The starting design is an antibody Fv, with a heavy chain (HC) and a light chain (LC), set against a DUF2442 domain-containing protein from the Terrabacteria group. Every structure and binding effect here is predicted by computer, not measured.

Target: MEYLPCVVQALAGDDFTVYAYFSDGSVRRADIKPLIEQGGVFAQLSDEDFFSSRLTVMNGAVAWDVAGNHDETSCVDLDPWNMYETCECVADPLAEDAA

Starting design: VH: DVQLQESGPSLVKPSQTLSLTCSVTGDSVSRGIWSWIRKFPGNRLEYMGYVNYFGETYYNPSLKSRISITRDTSKNQYYLDLNSVTTEDTATYYCANYSLPYWGQGTLVTVSA VL: DIVLTQSPATLSVTPGNSVSLSCRASQSVLSSLHWYQQKSHESPRLLIKYASELESGIPSRFSGSGSGTDFTLSINSVETEDFGMYFCQQFLLRPATFGGGTKLEIK

Modelled complex:
């Protein structure tokens, strides 16, 4: 079976890193810093506190609720298939705390 | 082996709802992400939205108040409803698999009084 | 939304010559850009994925290059079956968006 996994949880890491937890149990790590530095819609995420506090999951994707109103049509979001295919699969960063 | 085929009316009057069916063979609708895409006169393509494995939908914000994508896994079909159409909705409508490069043949829908 | 601008709008070429088609994004899409071909009365066909990866079954005369905002589809030694429309598409941000297309026609 070839599901296209969706994102079920997003966690901000250090230095504009995002960990995306997918429905198949895998975790992907995305480095958002290059997108922020290259401008466009991601430039508004250049404040690390704003980056972390607005990070969420919308319709199965990593998103930033930049307007702060939980409106799906005004968030910045990343295609979940693109993330699943192109981002590094990593160990669950939260598992280190479960000892 | 995956085949997608659009069906539905070729003519719809303004203010009505455009309703299309995509019939899928060679794979199960319950096991993928299934999209609608349209091509306007003048060759502009617009991604409309999809329904995923869980039955959850994503809609292009440009269509959010007017679009509905649903599926019927027992018939192995998924559907497009576009409400309150105008002549600007005249286009060729395609169903397509999100992750694999399978497209239907397309169906021209004309919106005219 | 990310706007993709394709140029030229129309490109006339004699079969056997080589061509390059341009797609420029309004902001970086990294390498998350695909190229499609659509001939008259056919559905789109995927040619190149992720800027440079040739799709299985596509002739090697097609190639893609670029990253960020500037992308090129190249066709080496155009054949008569290559005439038609070419579209770029970005998949980094939702909604996925398409370029306006380049028509490749016989000179």
């Amino acid at each position: 079976m070839e599901y296209l996994p969706c994102v079920v949880q997003a966690l901000a890491g250090d230095d504009f890193t995002v960990y995306a937890y997918f429905s198949d149990g895998s975790v992907r790590r995305a480095d958002i810093k290059p997108l922020i530095e290259q401008g466009g819609v991601f430039a508004q995420l250049s404040d690390e506190d704003f980056f972390s506090s607005r990070l969420t999951v919308m319709n199965g994707a990593v998103a930033w609720d930049v307007a702060g109103n939980h409106d799906e049509t005004s968030c910045v979001d990343l295609d979940p298939w693109n993330m699943y295919e192109t981002c590094e699969c990593v160990a669950d960063p939260l598992a280190e705390d479960a000892a | 082996d995956v085949q997608l085929q659009e069906s539905g009316p070729s003519l719809v009057k303004p203010s009505q709802t455009l309703s299309l069916t995509c019939s899928v063979t060679g794979d199960s609708v319950s096991r993928g992400i299934w999209s609608w895409i349209r091509k306007f006169p003048g060759n502009r393509l617009e991604y409309m939205g999809y329904v995923n494995y869980f039955g959850e939908t994503y809609y292009n914000p440009s269509l959010k108040s007017r679009i509905s994508i649903t599926r019927d896994t027992s018939k192995n079909q998924y559907y497009l409803d576009l409400n309150s159409v105008t002549t600007e909705d005249t286009a060729t409508y395609y169903c397509a698999n999100y992750s694999l490069p399978y497209w239907g043949q397309g169906t021209l829908v004309t919106v005219s009084a | 939304d990310i706007v993709l601008t394709q140029s030229p709008a129309t490109l006339s070429v004699t079969p056997g010559n080589s061509v390059s088609l341009s797609c420029r994004a309004s902001q970086s899409v990294l390498s998350s850009l695909h190229w499609y071909q659509q001939k008259s009365h056919e559905s789109p066909r995927l040619l190149i994925k992720y800027a440079s990866e040739l799709e299985s079954g596509i002739p090697s005369r097609f190639s893609g290059s670029g990253s960020g905002t500037d992308f090129t589809l190249s066709i080496n030694s155009v054949e008569t079956e290559d005439f038609g429309m070419y579209f770029c598409q970005q998949f980094l941000l939702r909604p996925a968006t398409f370029g306006g297309g380049t028509k490749l026609e016989i000179k």

Numbering runs sequentially along each chain shown, and residues without an HC or LC prefix are the target's. The HC loops cover the target's N-terminus and reach D79 and W81. The LC loops lie along the helices bearing L35, Q38 and N82 and the loop around D77. Each mutant is made from, and compared with, the best design so far, called the template.

Before HC R31L, HC S99W and LC L92H go on the order sheet together, are they predicted to hurt binding?

Result: Yes, badly, and no reliable pose emerges. In the template, HC R31 touches M1, HC S99 sits against L4 and W81, and LC L92 meets L35 and L78. Tryptophan may crowd a spot suited to serine, but no single change can be blamed.

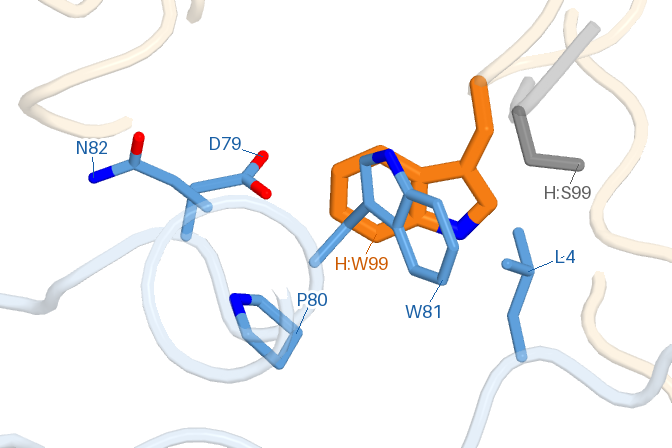
HC S99W, laid onto the template's pose near L4, D79 and W81, with the old side chain gray, the new one orange and target residues blue. In every panel, a dashed line is a polar contact in that particular model; only those that persist from model to model count as bonds in the text.

Could LC S28D cost the binder some of its predicted grip?

Result: Yes, a great deal. This CDR-L1 serine hydrogen-bonds to Q38, and the mutant cannot be placed with confidence. Aspartate lacks a hydroxyl donor, which may matter here.

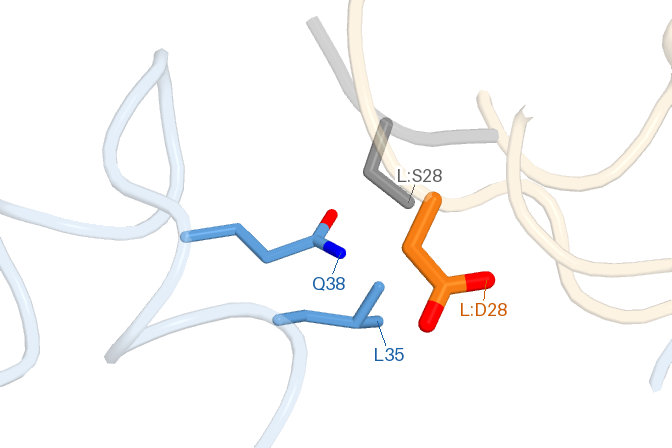
LC S28D beside L35 and Q38.

Which bin suits HC E56P: predicted stronger binder, weaker binder or no change?

Result: Stronger binder, and it becomes the template. The CDR-H2 glutamate has no lasting contact, whereas proline rests against N59 and G60. Nearby, HC F54 trades C6 and S23 for Y3, and HC Y53 loses its packing against Y3. Proline may steady the loop, and it removes a negative charge near an acidic target.

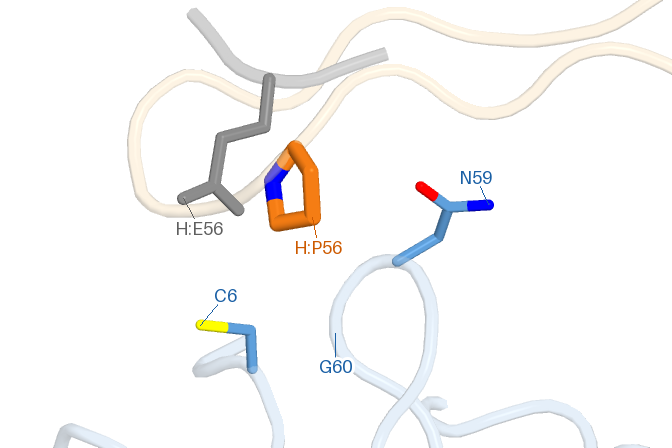
HC E56P with C6, N59 and G60.

In the model, does LC R94K tighten or loosen the complex?

Result: It loosens it sharply, leaving the pose uncertain. This CDR-L3 arginine forms a salt bridge with D77, hydrogen-bonds to the backbone of M58 and N59, and lies against D79 and P80. Lysine keeps the charge but probably cannot bridge these partners as the broad guanidinium group does.

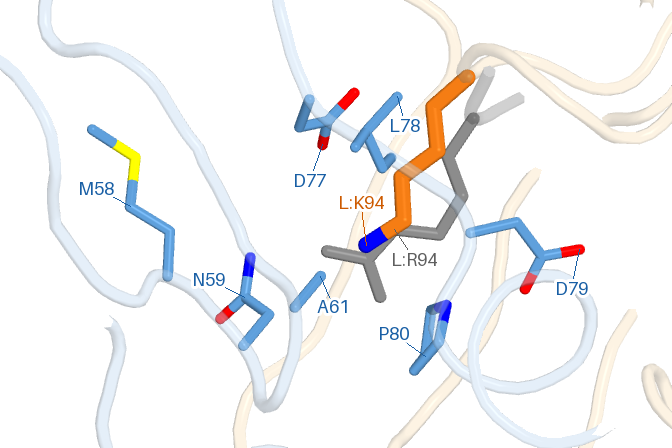
LC R94K among M58, N59, D77 and D79.

Before HC Y50F is ordered, should we expect it to hurt binding?

Result: Yes, predicted binding suffers heavily, with no dependable pose. This CDR-H2 tyrosine only grazes P80, so its contacts do not explain why losing the hydroxyl costs so much.

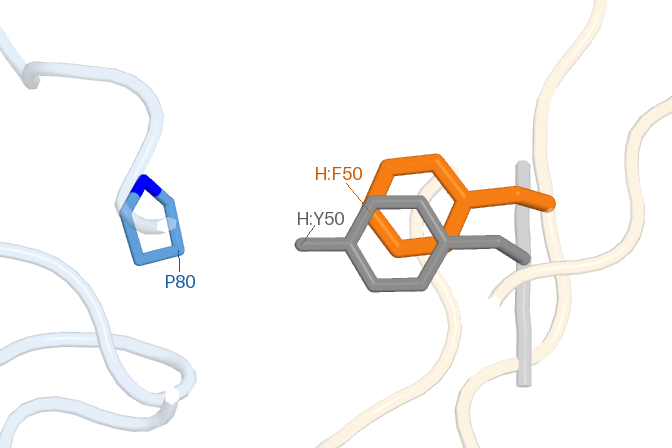
HC Y50F near P80.

Could LC R94H weaken the modelled grip?

Result: Yes, severely, and the model finds no convincing placement. Histidine is shorter than arginine and mostly uncharged, so it is unlikely to pair with D77 while reaching the M58 and N59 backbone.

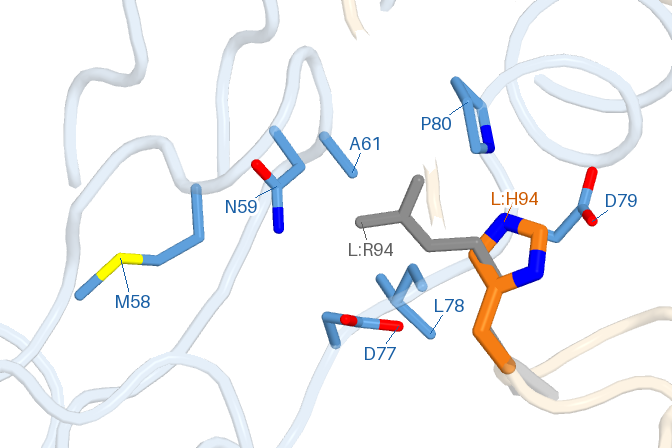
LC R94H, laid onto the template's pose, with M58, N59, D77 and D79.

Does LC S32V sort as a predicted stronger binder, weaker binder or no change?

Result: Much weaker binder, without a trustworthy pose. This CDR-L1 serine hydrogen-bonds to N82. Valine adds branched bulk and has no polar group to keep that bond.

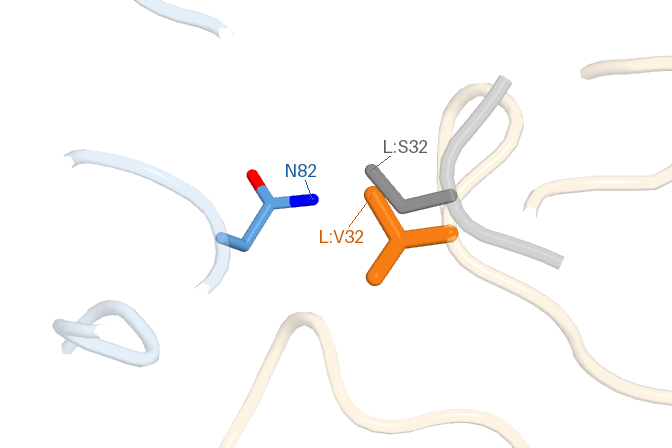
LC S32V next to N82.

Does LC S28D tighten or loosen the modelled complex now that the template carries HC P56?

Result: It loosens it, though less drastically than before. Aspartate lies against L35 and Q38, and LC Q27 gains contact with V41, but the serine's hydrogen bond to Q38 is gone. That loss plausibly explains both outcomes.

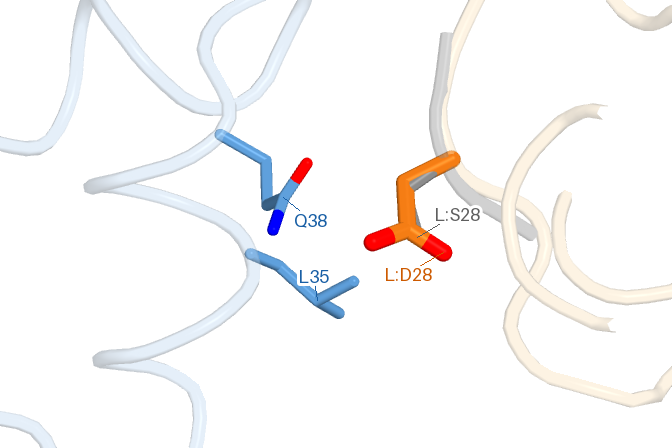
LC S28D with L35 and Q38.

If LC S32D goes on the order sheet, is binding expected to suffer?

Result: Yes, greatly, and the binder has no clear pose. Aspartate could in principle replace the serine's hydrogen bond to N82, but its size or charge apparently does not suit the spot.

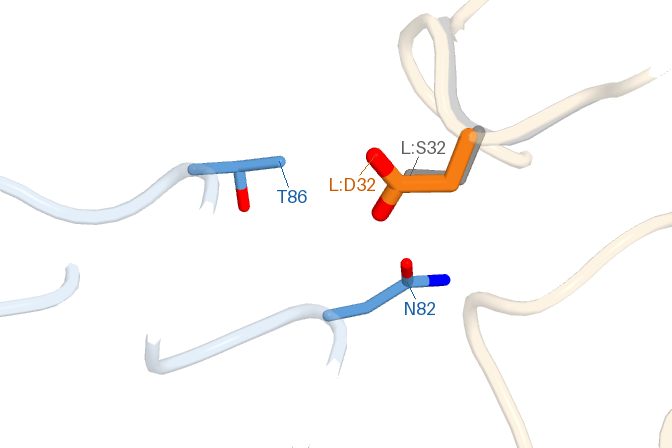
LC S32D near N82 and T86.

Could LC S32H cost some predicted grip?

Result: Yes, much of it, and the placement is again unreliable. Valine, aspartate and histidine differ chemically but are all larger than serine, suggesting that the space beside N82 takes only a small hydrogen-bonding group.

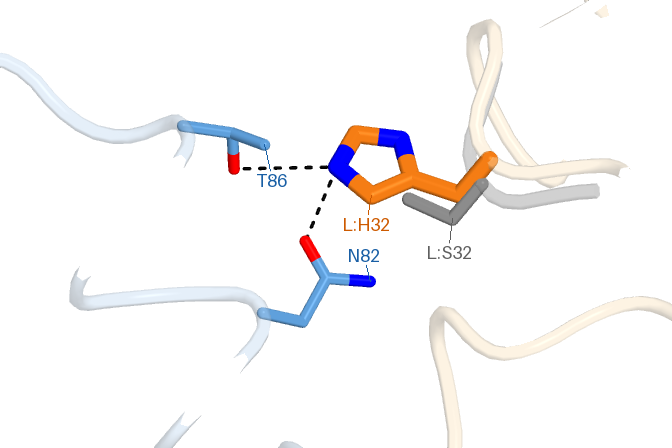
LC S32H near N82 and T86.

Where does the prediction put LC R94Y: stronger binder, weaker binder or no change?

Result: Far weaker binder, with no settled pose. Tyrosine has length and a hydroxyl but no positive charge for D77. Taken with lysine and histidine, this suggests that the site needs both arginine's charge and its spread of hydrogen-bond donors.

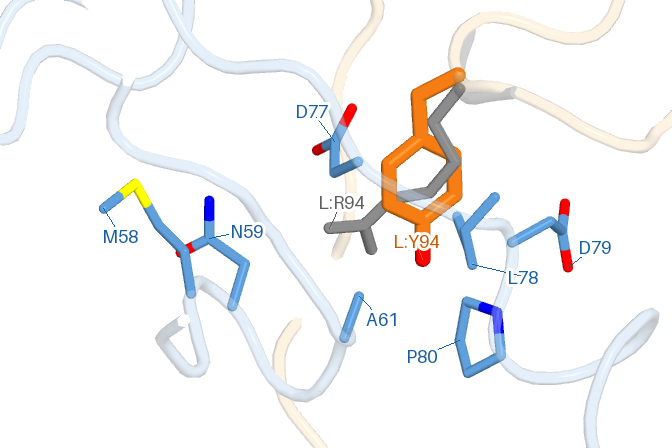
LC R94Y among M58, N59, D77 and D79.

In the computed complex, does LC F91N tighten or loosen the hold?

Result: It tightens it markedly, and this mutant becomes the template. Phenylalanine at this CDR-L3 position merely leans on N82. Asparagine keeps that contact and adds hydrogen bonding to N82, through both side chain and backbone. An amide probably partners this polar residue better than a nonpolar ring does.

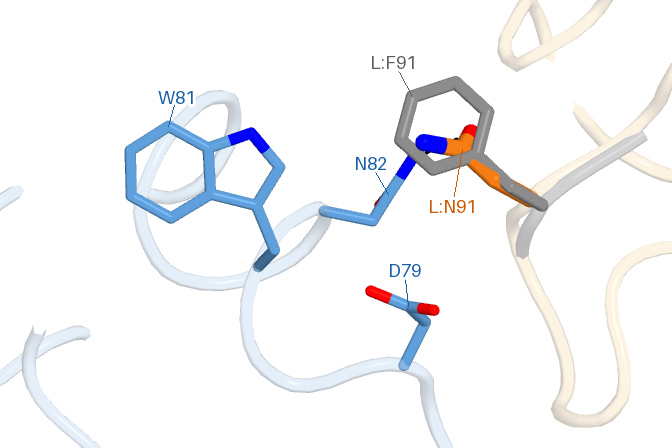
LC F91N with D79, W81 and N82.

Before we order HC R31S, is it predicted to hurt binding?

Result: No, it is essentially neutral, and the template stays. The CDR-H1 arginine now only brushes Y3, while serine touches M1. Neither contact at the target's N-terminal tip seems to count for much.

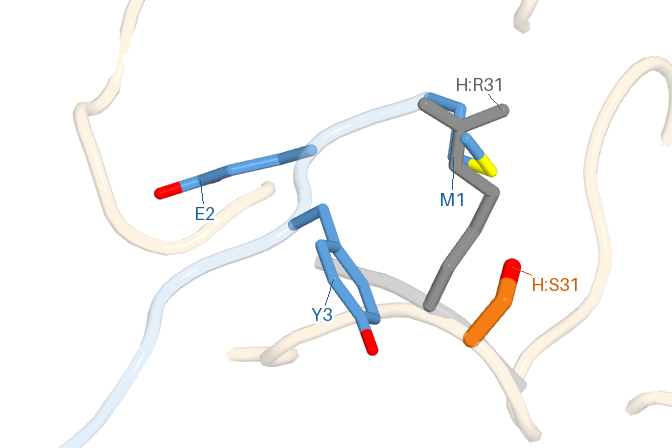
HC R31S beside M1, E2 and Y3.

Could HC T57Y, LC L30Y and LC Y50D together reduce the predicted grip?

Result: Yes, the grip loosens. HC Y57 skims N59, where threonine has no steady contact. LC Y30 keeps the leucine's contact with L35, adds P34 and hydrogen-bonds to the backbone of the target's D31. In CDR-L2, however, LC D50 loses the tyrosine's hydrogen bond to E85 and hardly reaches T86, while LC L92 loses L78. An acid near E85 is a plausible culprit, but it is not tested alone.

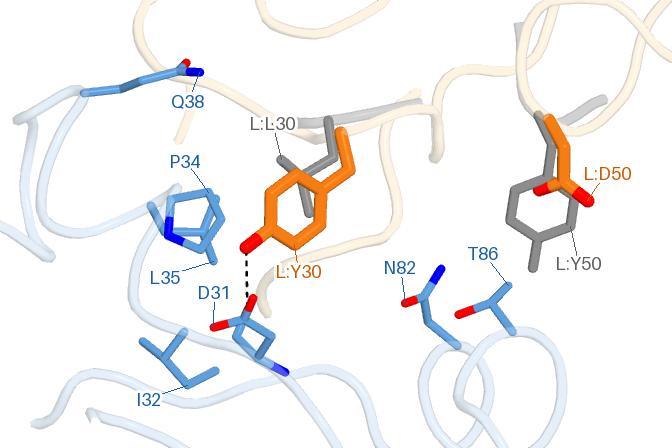
LC L30Y and LC Y50D with the target's D31, P34, L35 and T86.

Which predicted bin takes HC P56F, LC Y50W and LC L92N combined: stronger, weaker or no change?

Result: Much weaker, and no credible pose is found. The changes replace a proline nestled against C6, N59 and G60, a tyrosine bonded to E85, and a leucine against the hydrophobic L35 and L78. Any of these could be responsible.

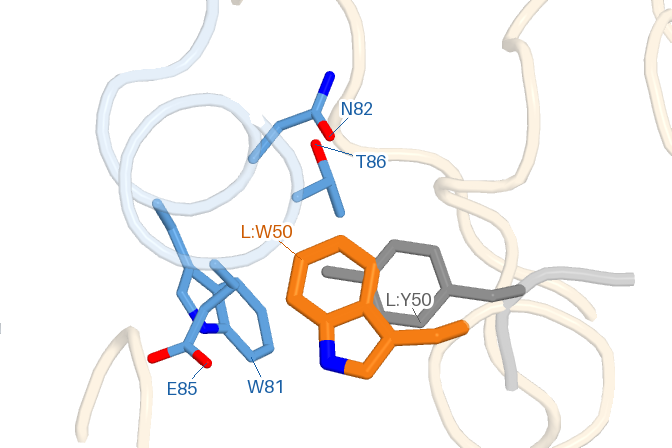
LC Y50W near W81, N82, E85 and T86.

In the model, does HC T57I tighten or loosen the complex?

Result: Neither appreciably, so the template stays. Threonine at this CDR-H2 position makes no persistent contact and isoleucine only grazes N59, as expected at the edge of an interface.

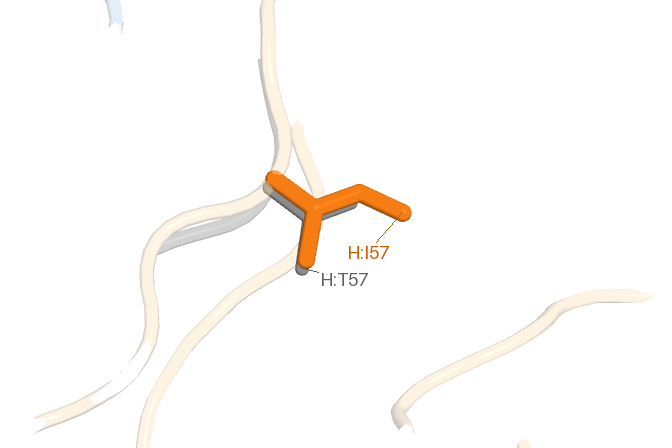
HC T57I, with no target residue close enough to be drawn.

Before HC I33T, HC T57I and LC L30D are ordered as a set, should we expect binding to suffer?

Result: No, they are predicted to help, and all are kept. HC T33 retains the isoleucine's contact with L4, HC I57 skims N59, and LC D30 largely gives up the leucine's contact with L35. Elsewhere, HC N52 gains a hydrogen bond to the L4 backbone, HC Y53 meets Y3 and HC F54 meets C6, while LC L92 and LC L93 lose L78. A closer fit of CDR-H2 may explain the gain. Since HC T57I alone is neutral, the other changes probably matter, but their shares are unknown.

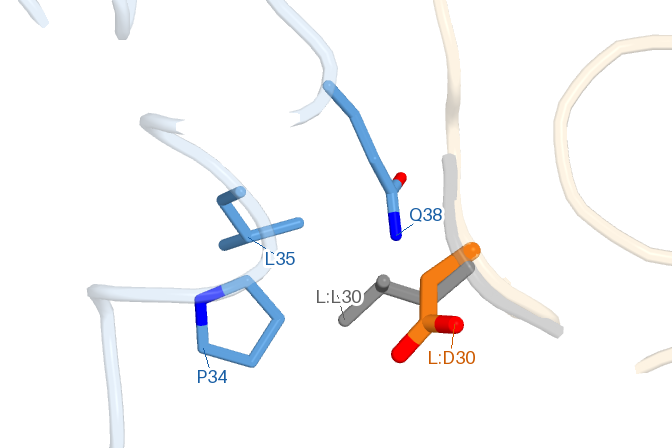
LC L30D near P34, L35 and Q38.

This mutant is the best overall, carrying HC I33T, HC E56P, HC T57I, LC L30D and LC F91N. It is predicted to bind far better than the starting design, with a confidently modelled interface.

Final design: VH: DVQLQESGPSLVKPSQTLSLTCSVTGDSVSRGTWSWIRKFPGNRLEYMGYVNYFGPIYYNPSLKSRISITRDTSKNQYYLDLNSVTTEDTATYYCANYSLPYWGQGTLVTVSA VL: DIVLTQSPATLSVTPGNSVSLSCRASQSVDSSLHWYQQKSHESPRLLIKYASELESGIPSRFSGSGSGTDFTLSINSVETEDFGMYFCQQNLLRPATFGGGTKLEIK

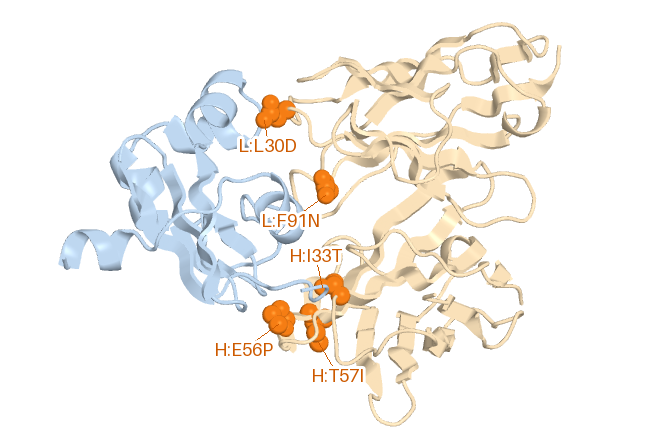
The final complex, with the target pale blue, the binder pale orange and side chains that differ from the start as orange spheres.

For this target, the predictions favor precise polar partners: arginine at LC 94 for D77 and the M58 and N59 backbone, asparagine at LC 91 and serine at LC 32 for N82, and serine at LC 28 for Q38. They also favor proline at HC 56 against N59 and G60, and tyrosine at HC 50, for reasons that remain unclear.

Less directly tested support comes from LC Y50 at E85 and T86, LC L92 and LC L93 at the hydrophobic patch around L35 and F42, and HC Y98 and HC S99 at L4 and W81. HC 31 and HC 57 tolerate the single changes tried. The predictions argue against replacing LC R94, even with lysine, enlarging LC S32, putting aspartate at LC 28 or removing the hydroxyl of HC Y50.